Client: The target is the Toprim domain of recombination protein RecR from Endomicrobium trichonymphae: NIVCVVETPQDLIAVSKVEDYKGLYFVLGGALSPLDAVGPDDIRIDKLIKRLKRDSINEVIIATDADSKGEITAVYLADIIKILGIKVTRLGYGLP

My starting binder is this nanobody: QVQLVESGGGMVQPGGSLRLSCAASGFTFSDYEMYWVRRAPGKGPEWVSTIDDESTWINYADSVKGRFTISRDNAKNTLYLQMNSLKPEDTALYYCAALPDRRPTIHWGQGTQVTVSS

The two are predicted to dock like this:
Amino acid sequence: NIVCVVETPQDLIAVSKVEDYKGLYFVLGGALSPLDAVGPDDIRIDKLIKRLKRDSINEVIIATDADSKGEITAVYLADIIKILGIKVTRLGYGLP
Amino acid sequence: QVQLVESGGGMVQPGGSLRLSCAASGFTFSDYEMYWVRRAPGKGPEWVSTIDDESTWINYADSVKGRFTISRDNAKNTLYLQMNSLKPEDTALYYCAALPDRRPTIHWGQGTQVTVSS
């Protein structure tokens, strides 16, 4: 099972329209931002981890935006998810 | 078979109110995050609001925040959108969508038309 992680509901709508991807999605509810005081407890990282364990997910595709917040978020998630023994893939960011 | 059926649309004047409903069947409604999405004539889909399975995570697009309220009744398998202070810009076909946590496909309804004009 594979889960594609996006930042926002808008990202979900955009990605779901243009992809042949038939796996699961998870919406974080935002991105980590030190400047905006958005930390790990302000987005749904704990709910993501619970779902990865509950559903025996073997791969996570991180599809956060290709900007500084999205990359900070991707690195943080990758570190946590890899400790769980789950494969992590970072999606390319050529969204129009 | 999954089915989402929207209702409650219609014509109203600016400043009016409408309450949309989305009746769900064919799946365990309480396991799903639910979305309202709208499409204005000639435009692509625009996310409106989201509510998680437990009603503990609720979000709105900036354009509707403070005017629209999403809610759900898991006992009735029904999603709602209370729309107040409606503007002509809110004119659109409104869809509900279900994001499964255990199945790979996002499910969409057929939509209900909301028209706001004087």
């Amino acid at each position: 099972n594979i889960v594609c992680v996006v930042e926002t509901p808008q990202d979900l709508i955009a990605v779901s329209k243009v992809e042949d991807y038939k796996g699961l999605y998870f919406v974080l509810g935002g991105a980590l931002s030190p400047l905006d005081a958005v930390g790990p407890d302000d987005i749904r990282i704990d709910k993501l981890i619970k779902r990865l364990k509950r559903d025996s997910i073997n791969e996570v595709i991180i599809a956060t935006d290709a900007d500084s917040k999205g990359e900070i978020t991707a690195v943080y998630l990758a570190d946590i998810i890899k400790i769980l023994g789950i494969k992590v893939t970072r999606l390319g960011y050529g969204l129009p | 078979q999954v089915q989402l059926v929207e209702s409650g649309g219609g014509m109203v004047q600016p400043g009016g109110s409408l309450r949309l409903s989305c009746a769900a069947s064919g799946f365990t409604f309480s396991d799903y995050e639910m979305y309202w999405v709208r499409r204005a004539p000639g435009k692509g889909p625009e996310w409106v609001s989201t509510i998680d399975d437990e009603s503990t995570w609720i979000n709105y697009a900036d354009s509707v925040k403070g005017r629209f309220t999403i809610s759900r009744d898991n006992a009735k398998n029904t999603l709602y959108l209370q729309m107040n202070s409606l503007k002509p810009e809110d004119t659109a076909l409104y869809y509900c969508a279900a994001l499964p946590d255990r199945r790979p496909t996002i499910h969409w309804g057929q939509g209900t038309q909301v028209t706001v004009s004087s």

What does the site look like?

Consultant: The target offers a hydrophobic patch of Pro9, Leu12, Ile13, Tyr25 and Val27, and a positively charged stretch of Arg44, Lys47, Arg51 and Arg54. The nanobody covers the first with framework and CDR loop residues and meets the second with acidic side chains. Numbering is sequential along each chain, and residues are the binder's unless I assign them to the target. All the effects I describe are computed from the interfaces of predicted structures, not measured.

Client: What does p.Arg102Ala do in the first trial?

Consultant: It gives a poorer predicted binder. In CDR3, Arg102 forms a salt bridge with target Asp55 and lies against target Arg54 despite their shared charge. Losing that bridge may matter, but the alanine variant has no reliable pose to inspect.

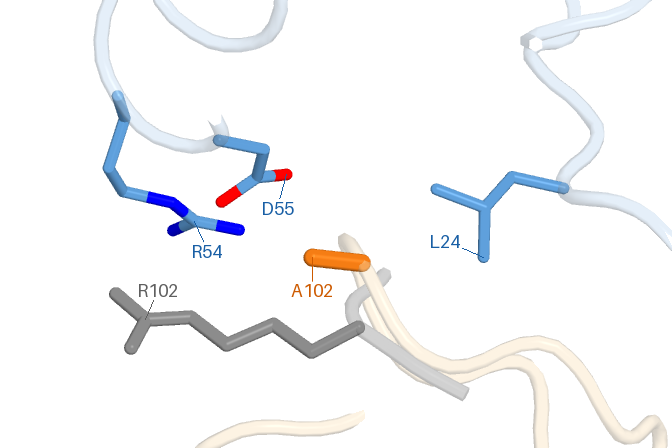
The p.Arg102Ala replacement with target Leu24, Arg54 and Asp55; close-ups show the old side chain gray, the new one orange and target residues blue. In every panel, a dashed line is a polar contact in that particular model; only those that persist from model to model count as bonds in the text.

Client: What about p.Pro100Ser/p.Asp101Glu, also in CDR3?

Consultant: Predicted affinity rises sharply, and both carry forward in the best design so far. Ser100 grazes target Arg51, whereas proline has no steady contact. Glu101 keeps aspartate's packing on target Arg51 and salt bridge to target Arg54, adding a backbone hydrogen bond to the former. Longer reach or a freer backbone may help, but the two replacements cannot be separated here.

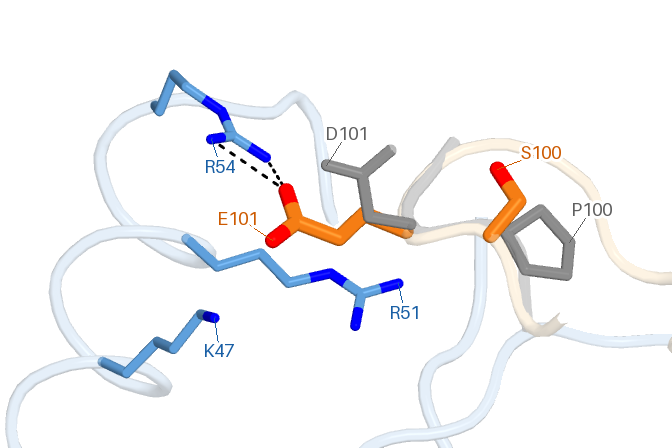
The p.Pro100Ser/p.Asp101Glu replacements with target Lys47, Arg51 and Arg54.

Client: And p.Arg102Lys/p.Ile106Tyr on that design?

Consultant: Computed binding goes down a long way. Beforehand, Arg102 only skims the target, while Ile106 rests on target Leu12 and Tyr25. Tyrosine may be too bulky there, but without a trustworthy pose neither CDR3 replacement can be singled out.

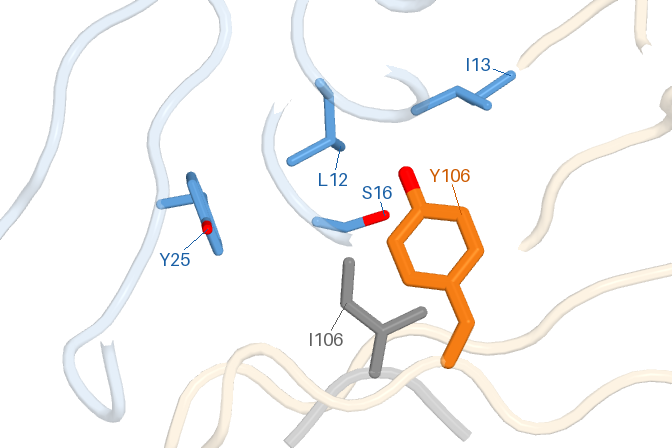
The p.Ile106Tyr replacement with target Leu12, Ile13, Ser16 and Tyr25.

Client: How does p.Asp52Tyr fare in CDR2?

Consultant: The modelled interaction gets weaker. Here Asp52 lightly touches target Arg44 and Lys47. Tyrosine packs against target Val27 and Arg44, while Trp57 trades target Val27 and Gly29 for target Asp42 and Ile43. The ring probably competes with Trp57, besides removing a negative charge from a basic neighbourhood.

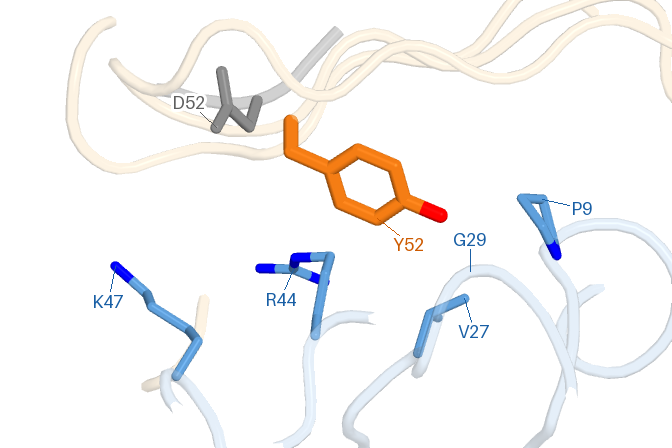
The p.Asp52Tyr replacement with target Val27, Gly29, Arg44 and Lys47.

Client: What happens with p.Glu101Trp/p.Ile106Trp?

Consultant: The modelled interface deteriorates. Trp101 lies against target Phe26 and Arg51 but lacks glutamate's salt bridge and backbone hydrogen bond. Trp106 keeps target Leu12 and loses target Tyr25, and framework Trp108 comes off target Ile13. The new contacts apparently fail to repay these losses.

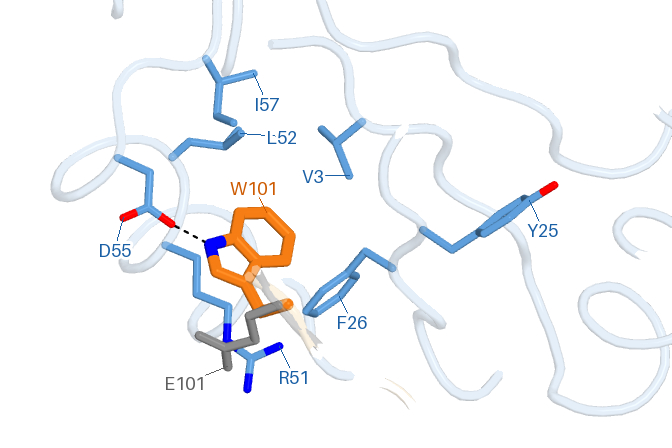
The p.Glu101Trp replacement with target Tyr25, Phe26, Arg51 and Asp55.

Client: And p.Thr105Arg?

Consultant: It is a better predicted binder and becomes the best design so far. Threonine at this CDR3 position has no steady contact, and arginine merely brushes target Gly23. Elsewhere, Asp52 gains a salt bridge to target Lys47 and Pro104 leaves target Leu24. Arginine's own contacts explain little, so the benefit may be indirect.

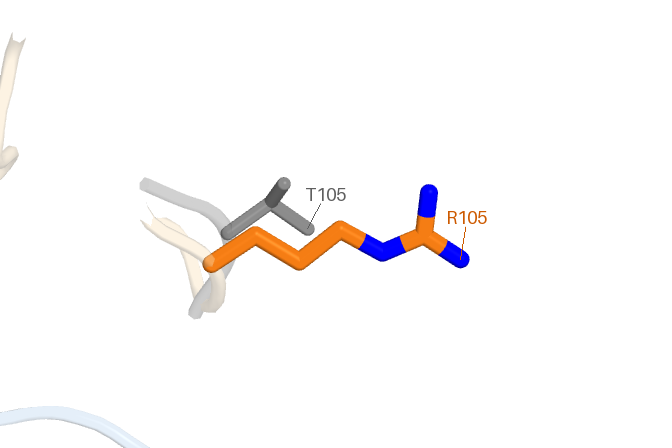
The p.Thr105Arg replacement, with no target residue near enough to draw.

Client: What does the p.Glu101Ala trial show?

Consultant: Predicted affinity falls. Alanine retains the packing and backbone hydrogen bond with target Arg51 but cannot bridge to target Arg54. That suggests the acidic tip matters, although Glu33 also loses a salt bridge to target Lys47.

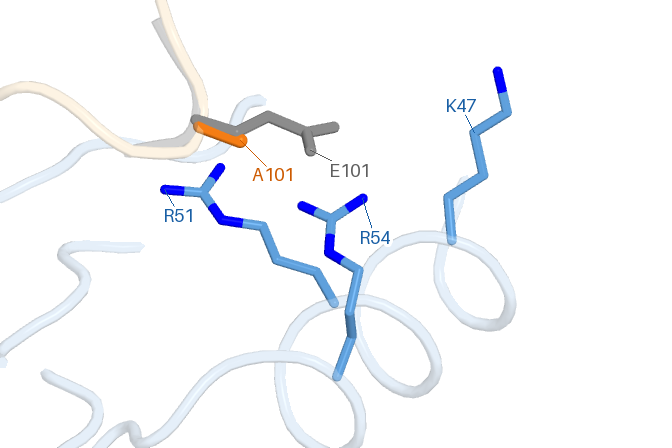
The p.Glu101Ala replacement with target Lys47, Arg51 and Arg54.

Client: How about p.Thr50Ile/p.Glu101Arg?

Consultant: The modelled interaction gets much weaker. In CDR2, Ile50 just grazes target Pro9, as threonine does. Arg101 keeps the contacts with target Arg51 but puts a positive charge beside target Arg54. Turning attraction into repulsion is the likely cost, though this trial does not isolate it.

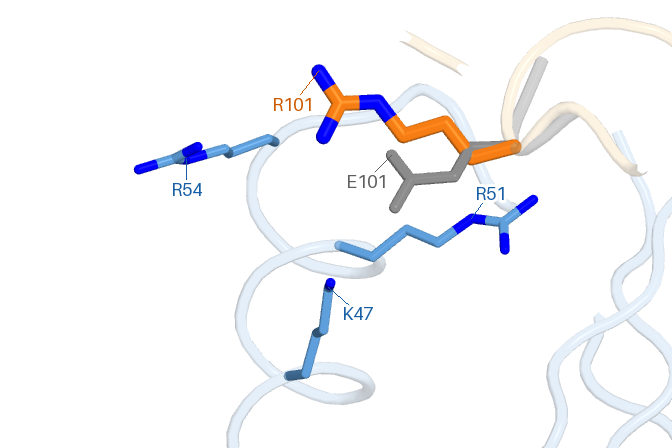
The p.Glu101Arg replacement with target Lys47, Arg51 and Arg54.

Client: And p.Tyr35Ser/p.Ser100Asn?

Consultant: That is a far poorer predicted binder. Tyr35, in CDR1, covers target Pro9 and Leu12. The variant docks differently, with Ser35 touching target Ile83 and hydrogen bonding to its backbone, while Asn100 loses serine's light touch on target Arg51. The ring may anchor the original pose, though either replacement could contribute.

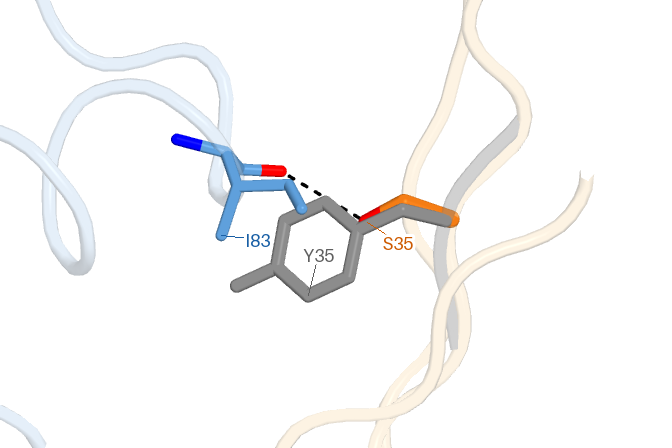
The p.Tyr35Ser replacement with target Ile83, the old binder laid onto the new pose.

Client: What about p.Tyr35Pro alone?

Consultant: Computed binding goes down steeply, and no dependable pose emerges. Proline removes the aromatic surface over target Pro9 and Leu12 and may also distort the backbone.

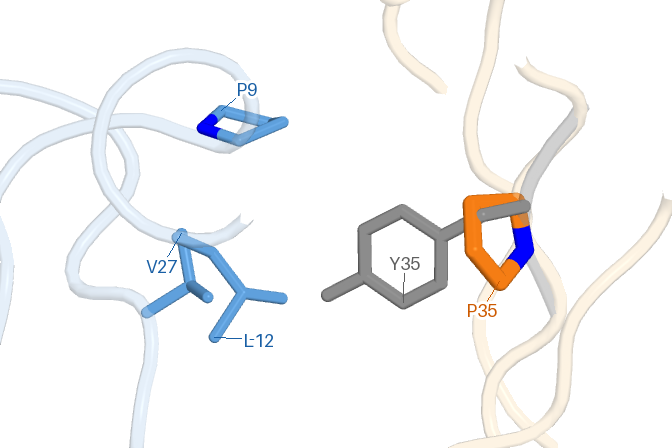
The p.Tyr35Pro replacement with target Pro9, Leu12 and Val27, the variant laid onto the earlier pose.

Client: What does p.Thr50Val/p.Asp53Gln do?

Consultant: The modelled interface improves, so both CDR2 replacements join the best design so far. Valine swaps threonine's hydroxyl for a methyl and settles against target Pro9. Gln53 gives up aspartate's salt bridge to target Lys47, keeping only a faint contact. Better hydrophobic packing may outweigh that loss, but neither replacement appears alone.

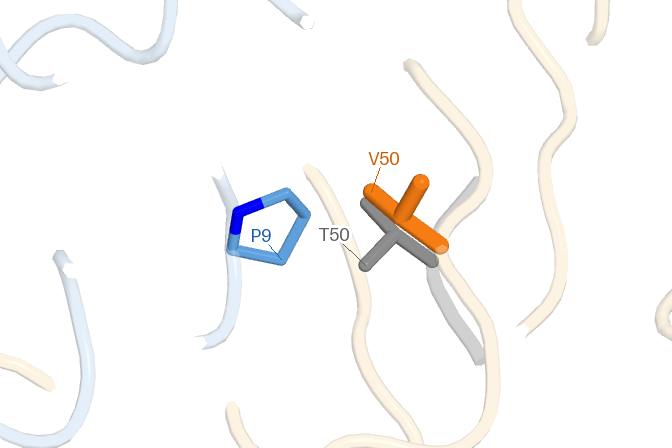
The p.Thr50Val replacement with target Pro9.

Client: And p.Trp57Ser, in the same loop?

Consultant: Predicted affinity falls greatly. Tryptophan spreads across target Val27, Gly29 and Arg44, whereas serine offers a hydrogen bond to that arginine. The pose shifts, taking Tyr35 off target Leu12 and framework Val37 and Pro45 off target Ile13. The broad ring seems to hold the wider interface in register.

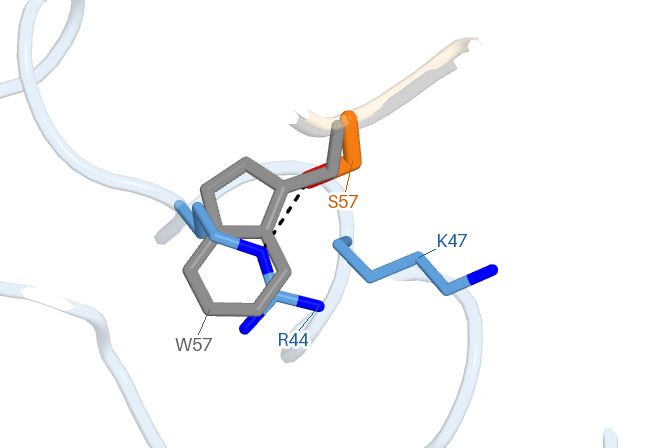
The p.Trp57Ser replacement with target Arg44 and Lys47, the old binder laid onto the new pose.

Client: How does p.Ser100Gly/p.Arg103Ser compare?

Consultant: Computed binding is about the same, and neither is kept. Gly100 loses a glancing contact with target Arg51, and Ser103 skims target Leu24 just as arginine does. Both CDR3 side chains appear peripheral.

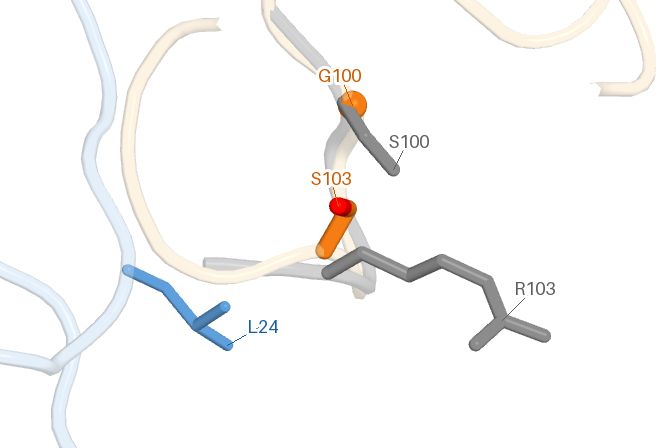
The p.Ser100Gly/p.Arg103Ser replacements with target Leu24.

Client: And p.Ser100Trp/p.Glu101Trp?

Consultant: The modelled interface deteriorates severely. Trp100 finds no steady contact. Trp101 packs against target Arg51 and Asp55 and hydrogen bonds to the latter, but the backbone bond to target Arg51 and the bridge to target Arg54 disappear. This fits a preference for an acid at 101, though bulk at 100 may also hurt.

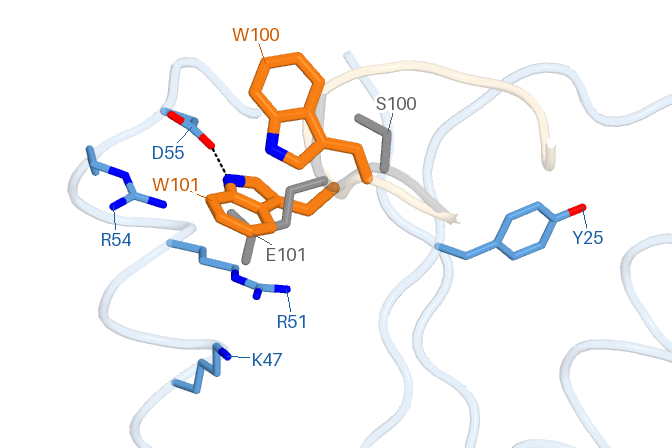
The p.Ser100Trp/p.Glu101Trp replacements with target Arg51, Arg54 and Asp55.

Client: What about p.Arg103Thr?

Consultant: Predicted affinity is essentially unchanged, so arginine stays. Either side chain only brushes target Leu24, which probably explains the tolerance.

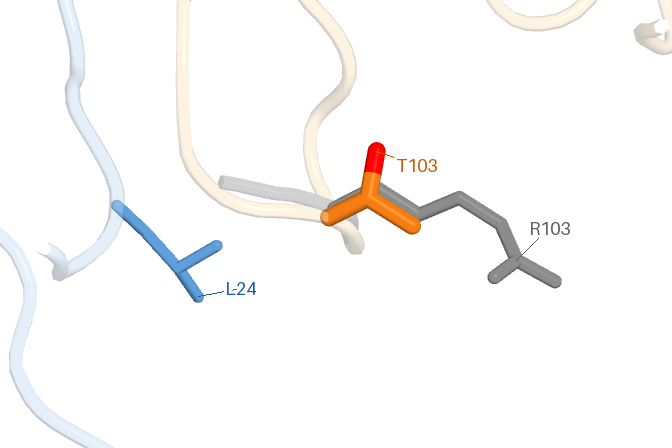
The p.Arg103Thr replacement with target Leu24.

Client: And p.Asp52Gln?

Consultant: The modelled interaction gets weaker. Aspartate's salt bridge to target Lys47 gives way to a slight touch on target Arg44. Together with the tyrosine trial, this suggests that negative charge suits position 52.

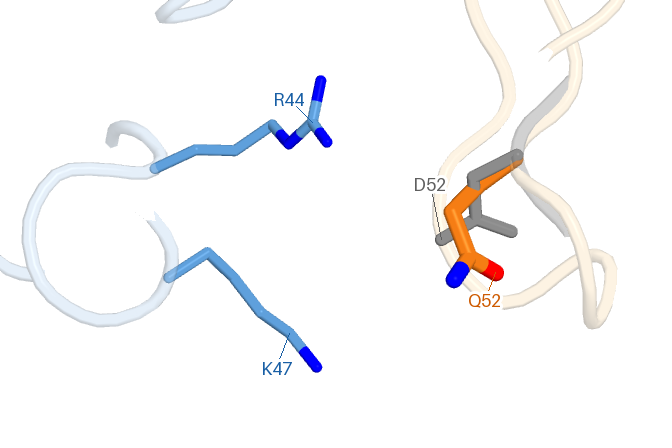
The p.Asp52Gln replacement with target Arg44 and Lys47.

Client: Which design comes out best overall?

Consultant: The one carrying p.Thr50Val/p.Asp53Gln/p.Pro100Ser/p.Asp101Glu/p.Thr105Arg. It is a far better predicted binder than the start, with a confidently modelled interface: QVQLVESGGGMVQPGGSLRLSCAASGFTFSDYEMYWVRRAPGKGPEWVSVIDQESTWINYADSVKGRFTISRDNAKNTLYLQMNSLKPEDTALYYCAALSERRPRIHWGQGTQVTVSS

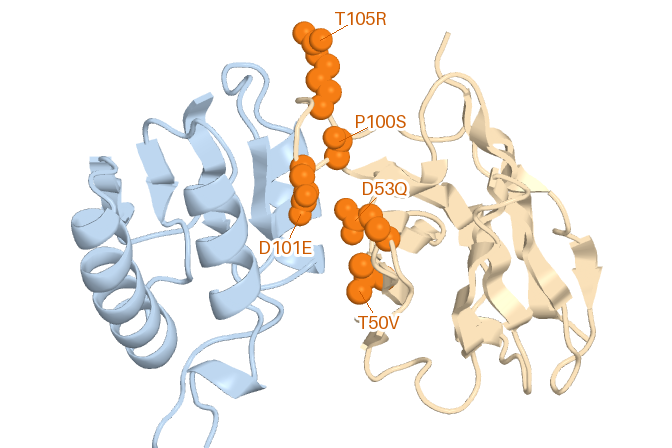
The whole final complex, target pale blue and binder pale orange, with side chains that differ from the start as orange spheres.

Client: So what does this target want from a binder?

Consultant: The predictions favor hydrophobic cover flanked by acids. The cover includes aromatic rings, with Tyr35 on target Pro9 and Leu12 and Trp57 across target Val27, Gly29 and Arg44. Around them, Trp47 and Val50 meet target Pro9, Val37 and Pro45 meet target Ile13, and Leu99 and Ile106 meet target Leu12. Among the acids, Glu101 pairs with target Arg54, Asp52 with target Lys47, and Glu33 with target Arg44, while position 53 can do without its charge.

The predictions also favor arginine over threonine at 105, accept serine or glycine at 100, and tolerate variation at 103. They argue against removing the rings at 35 and 57, neutralizing 52, neutralizing or reversing 101, and trimming Arg102 to alanine. Bulky aromatics at 100 and 106 look unfavorable too, though that evidence comes only from paired replacements.